The target was a nitroreductase family deazaflavin-dependent oxidoreductase from Mycobacteriales, or possibly one domain of it: MPVSEVKHVNEAVIAEFRANAGKVGGILDGIPVVLLHHTGAKTGQPRITPLCLFELGDRRFVPGSFSGRPIDPAWVHNVRAHPDIRAEIGTHTYTATARELPTTERDPIFNQLAETIPTYAQYQARTERVIPIFELTNLRRIDN

The starting binder was a nanobody of 112 residues: EVQLVESGGGLVQAGGSLRLSCVASGITLDGRVLAWYRQPPGNERDWVATIFSKTKLYADSVKGRFTVSRDNAKNTLYLQMNSLEPEDTATYYCWDYLNRIWGQGTLVTVSS

In silico complex, binder last:
Amino acid sequence: MPVSEVKHVNEAVIAEFRANAGKVGGILDGIPVVLLHHTGAKTGQPRITPLCLFELGDRRFVPGSFSGRPIDPAWVHNVRAHPDIRAEIGTHTYTATARELPTTERDPIFNQLAETIPTYAQYQARTERVIPIFELTNLRRIDN
Amino acid sequence: EVQLVESGGGLVQAGGSLRLSCVASGITLDGRVLAWYRQPPGNERDWVATIFSKTKLYADSVKGRFTVSRDNAKNTLYLQMNSLEPEDTATYYCWDYLNRIWGQGTLVTVSS
Repeated sequence: MPVSEVKHVNEAVIAEFRANAGKVGGILDGIPVVLLHHTGAKTGQPRITPLCLFELGDRRFVPGSFSGRPIDPAWVHNVRAHPDIRAEIGTHTYTATARELPTTERDPIFNQLAETIPTYAQYQARTERVIPIFELTNLRRIDN
Repeated sequence: EVQLVESGGGLVQAGGSLRLSCVASGITLDGRVLAWYRQPPGNERDWVATIFSKTKLYADSVKGRFTVSRDNAKNTLYLQMNSLEPEDTATYYCWDYLNRIWGQGTLVTVSS
């Protein structure tokens, strides 16, 4: 699938997020969303990608599901190269570090995600790729 | 079986208007990310408009002239095209992001 098609989908979700205090409607209604600000691994260019945000207590996770496709999404490669990121959650912006979970930690978290949001079990069933999970750590608010 | 069927294309004079329809079967359009693309003769497909929830986005070349909308009761996506120009001549396709499905297209020809 061409990257340009995904670009306009992301633009629509970002616009909805910003217009509605971090809430996104439609098929994403009721699902927490984060706008991840990341740096292109090859280009150095700033990028913003809306992601489903999975919260467990005070811990925050973003899965690299790419709808169950057999390859990692570009943002996964970018945060591996540049783990210091910014995150928009609700109406606030934070600096944070994206920590990729090792397998022994990732597997239990993914199981909880899939129990909570069954769609993620469907995504994993579509691919032999182990869907990575990143934890957003060291969140520090940088706006009012 | 999931299908998207475009209609409403035809021959129109410059400055005229057309409304394109995209009727879906096998899926419900409500809440989905839907788009219109167009392919001018001999060229690649170009993005025209996207609709998602309350948000509508347009390519710069059509902004102010085209309006995307959705009628959930009729399970139909629309593209209202006003002030048509010869450069709008193309086959127009509707697209559903989630299922990665294209329609078969409807031809719009704008004469000067």

The site consisted of a helical stretch of the target from Ser4 to Glu16, together with loop residues including Met1, Val24 to Ile27 and Ser67. Residues are numbered sequentially along each chain, without an antibody numbering scheme. All structures and binding effects described here were computed, and only experiment could confirm them.

The nanobody's CDR2 lay against the helix around target Ala12 and Glu16, while CDR3 met target Met1, Glu5 and Val9. In CDR1, Val33 touched target Val9 and Gly31 formed a backbone hydrogen bond with target Ile27. Framework residues Tyr37 and Trp102 rested on target Glu5, and Trp47 on target His8. Each variant was compared with its parent, the best design up to that point.

## Variant 1

Thr50Ile + Phe52Lys, both in CDR2, gave a far lower predicted affinity, and the starting design remained the parent. Thr50 had only grazed target His8 and Ala12, whereas Phe52 had sat among target Ala12, Val13, Val24 and Leu28. No reliable complex was predicted for the variant. Placing a charge in that nonpolar patch was a likely cause, although the bulkier Ile50 could have contributed.

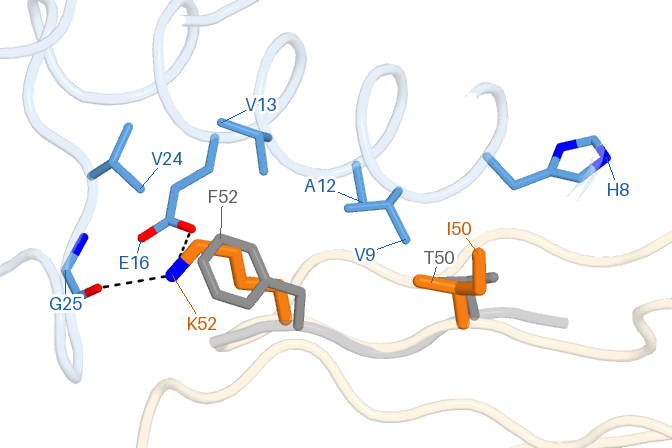
Thr50Ile + Phe52Lys near target His8, Ala12, Val13 and Val24, with old side chains in gray, new ones in orange and target residues in blue. Dashes in these pictures mark polar contacts in a single prediction; the text goes by what most predictions agree on, which may be fewer bonds.

## Variant 2

With Gly31Tyr + Trp95Tyr, predicted affinity was essentially unchanged, and neither change was kept. Tyr31 preserved the backbone hydrogen bond to target Ile27 and added packing against target Gly26 and Ile27. In CDR3, Trp95 had covered target Glu5 and Val9; the smaller Tyr95 lost Val9 but both touched and hydrogen-bonded to Glu5. Binder Thr55 also gained a backbone hydrogen bond with target Glu16. Gains and losses may have cancelled.

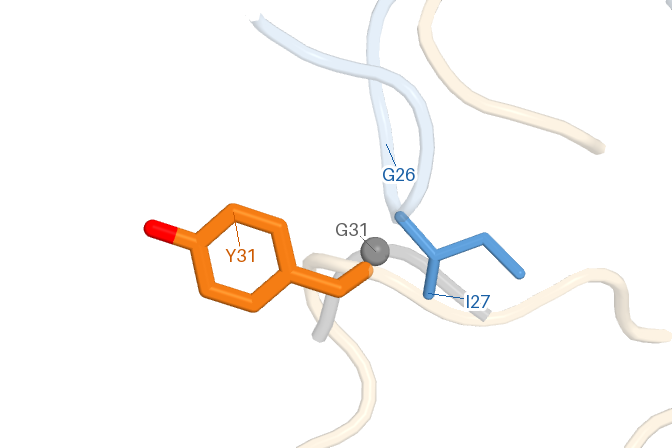
Gly31Tyr beside target Gly26 and Ile27.

## Variant 3

Phe52His + Arg100Trp was about level with the parent by the score and was set aside. His52 retained only Val24 of the nonpolar patch, but formed a hydrogen bond to the backbone of target Gly25. In CDR3, Arg100 had touched target Met1 while lying near the like charge of target Arg69; Trp100 instead lay against target Val6, Phe66 and Arg69. Binder Leu98 and Asn99 gained hydrogen bonds with target Arg126, and binder Lys54 lost its backbone bond with target Glu16. Relief of repulsion may have offset poorer packing at position 52.

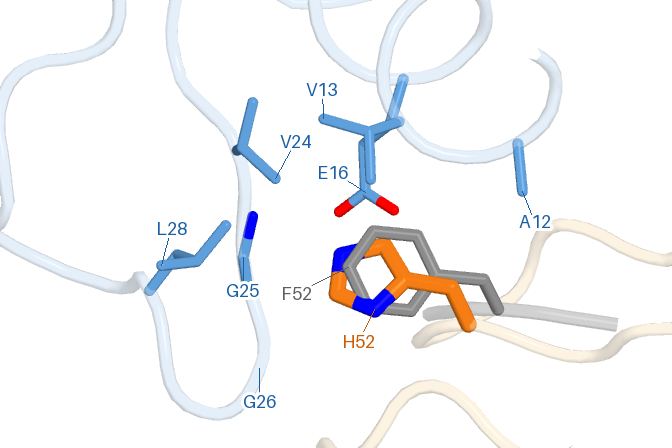
Phe52His amid target Ala12, Val13, Val24, Gly25 and Leu28.

## Variant 4

Gly31Ser + Phe52Glu was far inferior by the score and was dropped. The prediction yielded no dependable arrangement, so the fate of the backbone bond from binder position 31 to target Ile27 was unknown. Like lysine, glutamate would be costly to remove from water in the patch that had held Phe52, but its effect could not be separated from that of Ser31.

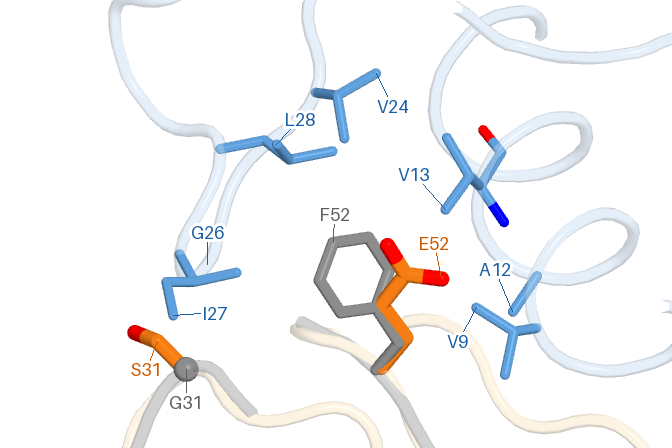
Gly31Ser + Phe52Glu laid onto the parent's pose, near target Ala12, Val13, Val24, Ile27 and Leu28.

## Variant 5

Predicted affinity was higher with Arg100His, and this variant became the parent. Histidine kept the contact with target Met1 and, being shorter and mostly neutral, no longer set a positive charge beside target Arg69. Removing that repulsion probably explained the gain, which came despite the loss of the backbone hydrogen bond between binder Lys54 and target Glu16.

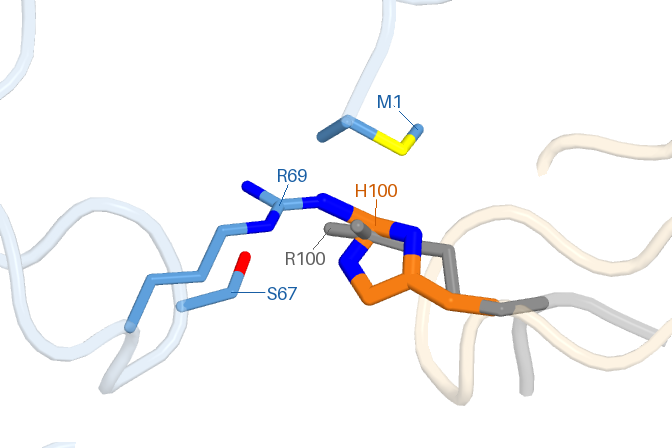
Arg100His with target Met1, Ser67 and Arg69.

## Variant 6

Tyr97Arg, in CDR3, had a much lower predicted affinity and was not retained. Tyr97 had leaned on target Met1 and Val9, and with arginine the nanobody could not be placed with confidence. A long, charged side chain plausibly suited these nonpolar neighbours poorly, and it returned positive charge to the region of target Arg69.

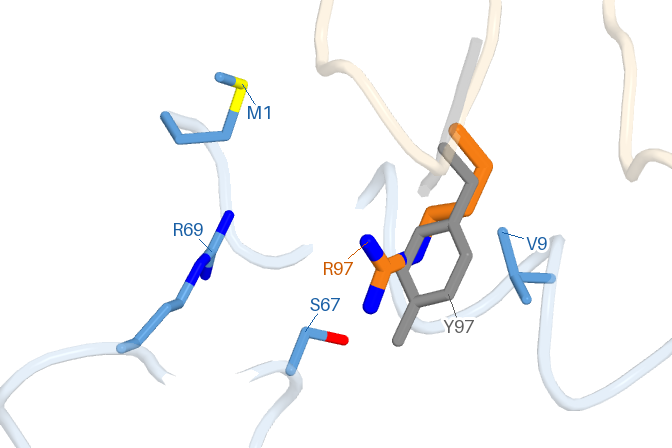
Tyr97Arg with target Met1, Val9, Ser67 and Arg69.

## Variant 7

The CDR2 pair Ser53Asn + Thr55Asp left predicted affinity far lower, so the parent stood. Both original hydroxyl-bearing residues had hydrogen-bonded to target Glu16; Ser53 had also touched target Gly25, and Thr55 target Ala12. The variant gave no trustworthy complex. Asp55 would put one carboxylate beside another, a reasonable suspect, though this pair alone could not assign the cause.

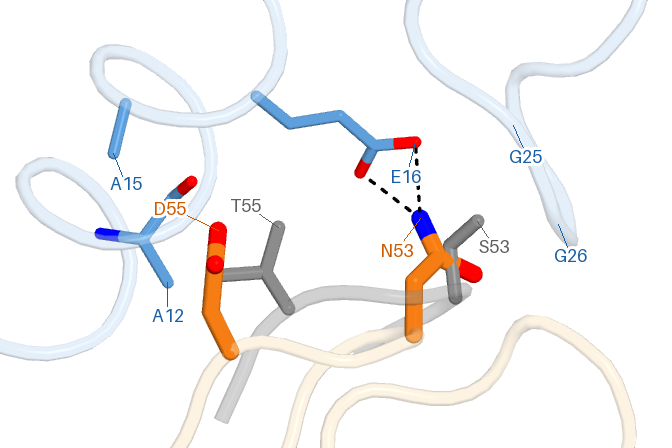
Ser53Asn + Thr55Asp around target Ala12, Glu16 and Gly25.

## Variant 8

Phe52Tyr was inferior by the score and was not carried forward. The ring still met target Ala12, Val13 and Val24, and the residue gained a hydrogen bond to the backbone of target Gly25, but the contact with target Leu28 disappeared. The new bond apparently did not repay the cost of fitting a hydroxyl into this nonpolar space.

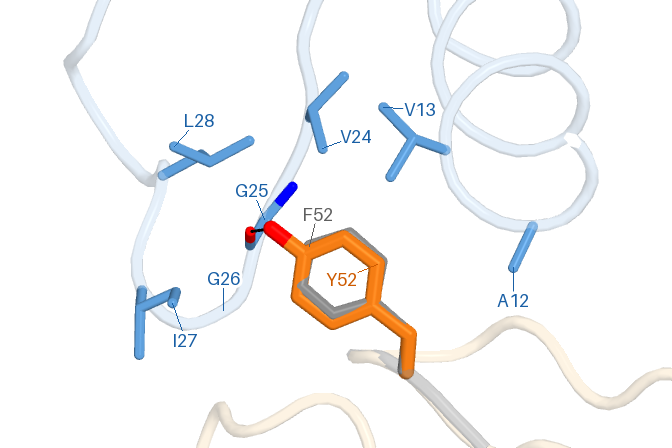
Phe52Tyr among target Ala12, Val13, Val24, Gly25 and Leu28.

## Variant 9

For Thr50Ser + Tyr97Phe, predicted affinity was much lower, and the parent was kept. No convincing binding arrangement emerged, although one change removed only a methyl group and the other only a hydroxyl. Thr50 had scarcely reached target His8 and Ala12, and phenylalanine should have suited target Met1 and Val9. The contacts did not explain the loss.

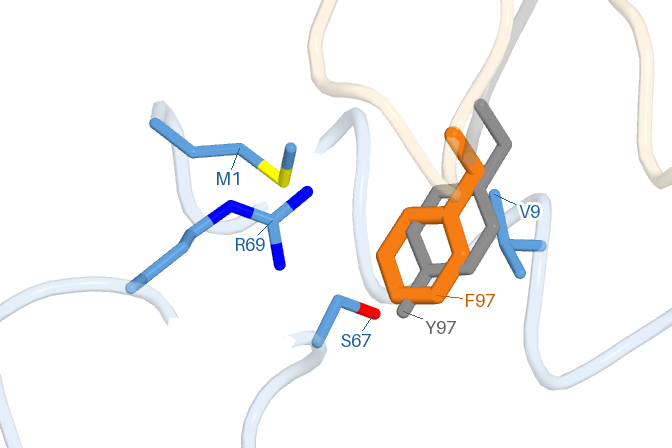
Tyr97Phe near target Met1, Val9, Ser67 and Arg69.

## Variant 10

Leu57Gln proved far inferior by the score and was discarded. In CDR2, Leu57 had rested against target Glu11 and Ala12, and without it the modelled complex was unreliable. Glutamine is similar in size but ends in a polar amide, which suggested that this part of the helix was better covered by a hydrophobic side chain.

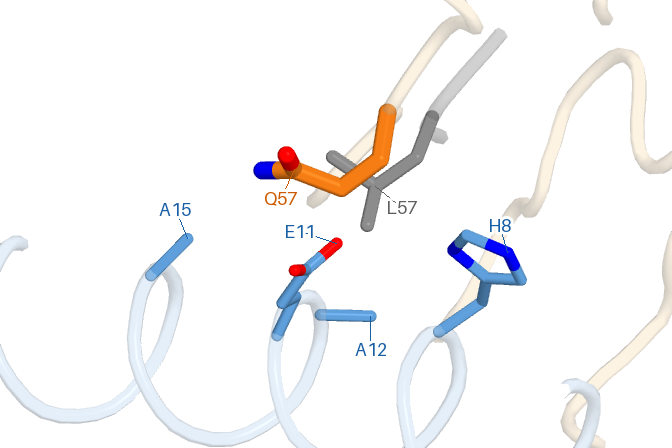
Leu57Gln against target His8, Glu11, Ala12 and Ala15.

## Variant 11

Thr55Arg also went no further, its predicted affinity being far lower. Thr55 had combined packing on target Ala12 with a hydrogen bond to target Glu16. Arginine might in principle have paired with that glutamate, but no credible complex was obtained. Taken with the Asp55 variant, this suggested that a compact, neutral hydrogen-bond donor fitted better than either charge.

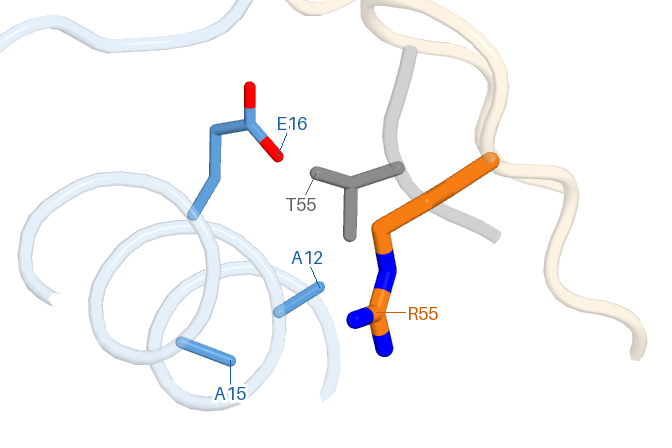
Thr55Arg next to target Ala12, Ala15 and Glu16.

## Variant 12

Gly31Tyr on its own gave a lower predicted affinity and was not adopted. As in variant 2, tyrosine kept the backbone bond to target Ile27 and lay against target Gly26 and Ile27. Here, however, binder Phe52 lost contact with target Leu28. The added bulk may have disturbed the fit of the target loop; the level result in variant 2 had involved a second change and a different parent.

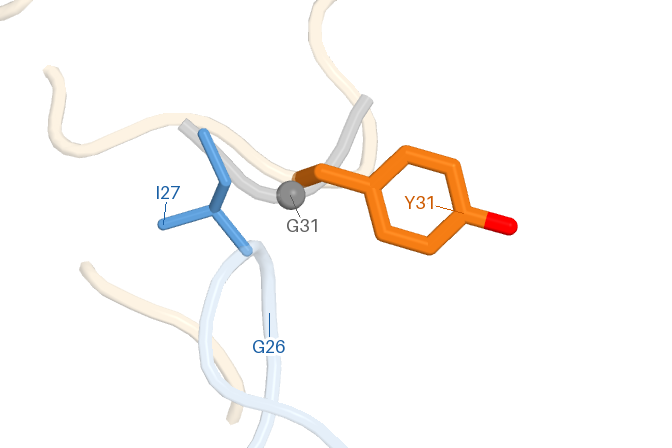
Gly31Tyr alongside target Gly26 and Ile27.

## Variant 13

Tyr97Ser was superior by the score and became the parent, carrying His100 with it. Serine only brushed target Met1 and Val9, where tyrosine had packed against them. Meanwhile binder Phe52 gained contact with target Glu16, and binder Thr55 lost contact with target Ala12. These shifts hinted at a slight reseating of the nanobody but did not clearly explain the gain. Since a ring was dispensable here, the result with Arg97 more likely reflected its charge or length.

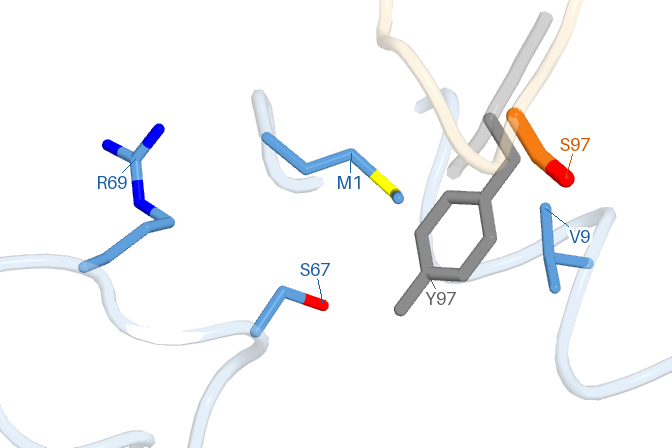
Tyr97Ser facing target Met1, Val9, Ser67 and Arg69.

## Variant 14

Arg32Glu + Ser53Gly made little difference to predicted affinity, and the parent stayed. In CDR1, position 32 made only glancing contact with target Ile27 whichever charge it carried. Gly53 gave up the hydrogen bond to target Glu16 and the packing on target Gly25, while binder Thr55 gained packing on target Ala15 and Glu16. The Ser53 hydroxyl thus seemed dispensable, perhaps because Thr55 compensated.

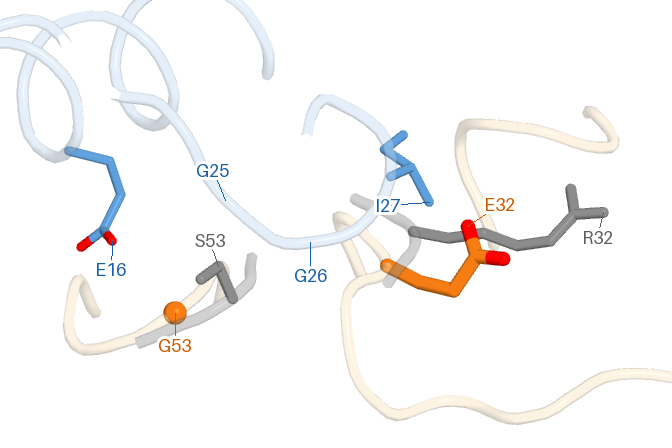
Arg32Glu + Ser53Gly near target Glu16, Gly25, Gly26 and Ile27.

## Variant 15

Ser53Asn + Ser97Phe raised predicted affinity, and both changes passed into a new parent. Ser53 had hydrogen-bonded to target Glu16 and touched target Gly25; Asn53 reversed these roles, lying against Glu16 and bonding to the Gly25 backbone. Phe97 restored packing on target Met1 and Val9, and binder Thr55 gained packing on target Ala12, Ala15 and Glu16. Neither change could be credited alone. Their acceptance here pointed to Asp55 and Ser50 as the likelier liabilities in variants 7 and 9, although the parent had since changed.

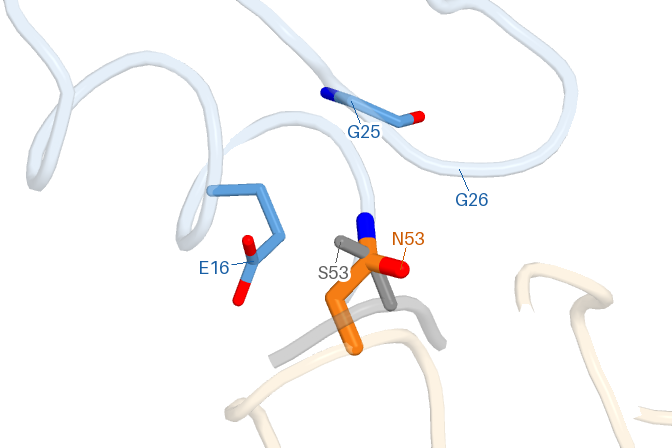
Ser53Asn with target Glu16, Gly25 and Gly26.

## Variant 16

Predicted affinity was far lower with Phe52Val, which was rejected. In this parent, Phe52 had spanned target Ala12, Val13, Glu16 and Val24; with valine, the prediction settled on no reliable complex. Valine is hydrophobic but probably too short to bridge helix and loop. Only ring-bearing residues at position 52 had supported a confident model.

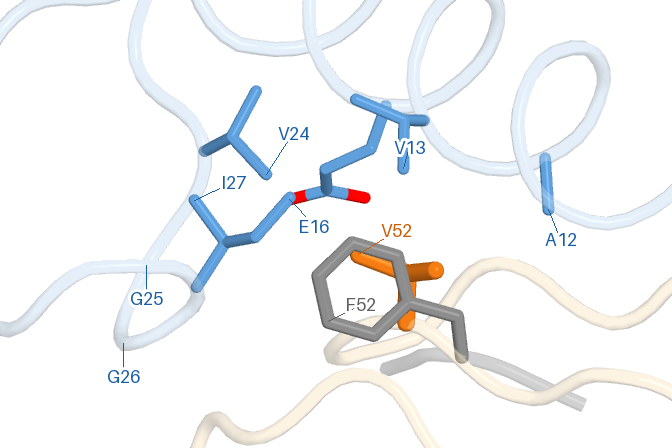
Phe52Val amid target Ala12, Val13, Glu16 and Val24.

## The resulting design

Variant 15 was the best design overall. It differed from the start by Ser53Asn + Tyr97Phe + Arg100His, had a confidently modelled interface, and was far higher in predicted affinity.

Its sequence was: EVQLVESGGGLVQAGGSLRLSCVASGITLDGRVLAWYRQPPGNERDWVATIFNKTKLYADSVKGRFTVSRDNAKNTLYLQMNSLEPEDTATYYCWDFLNHIWGQGTLVTVSS

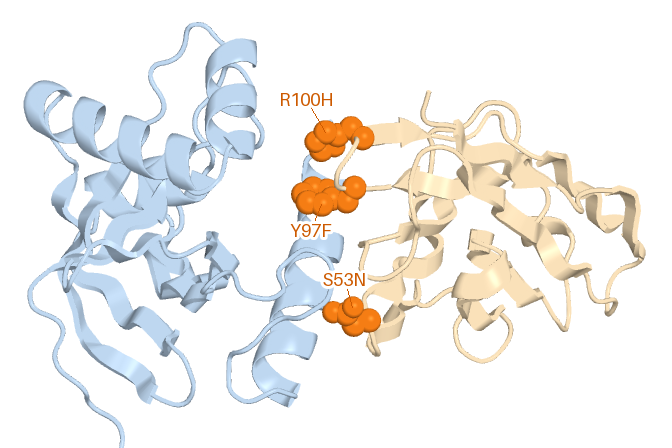
The final complex, with the target in pale blue, the binder in pale orange and side chains that differ from the start as orange spheres.

## What the target wants from a binder

The predictions favored a nonpolar CDR2 surface over the target helix, with neutral hydrogen-bonding residues beside it. Binder position 52 did best with phenylalanine, bridging target Ala12, Val13 and Val24, and position 57 with leucine over target Glu11 and Ala12. Thr55 suited target Glu16, while position 53 was more permissive, with asparagine reaching the target Gly25 backbone. Glycine sufficed at position 31 for the backbone bond to target Ile27.

In CDR3, the predictions favored uncharged residues near target Met1, Val9 and Arg69: phenylalanine or serine at 97 and histidine at 100. Trp95 covered target Glu5 and Val9, supported by binder Val33, Tyr37, Trp47 and Trp102, four contacts that were never varied.

The computed results argued against arginine at 97 or 100, charge at 52 or 55, valine or tyrosine at 52, glutamine at 57 and tyrosine alone at 31. Thr50 seemed safest left in place, although it was changed only in pairs. Added contacts or hydrogen bonds did not by themselves assure higher predicted affinity.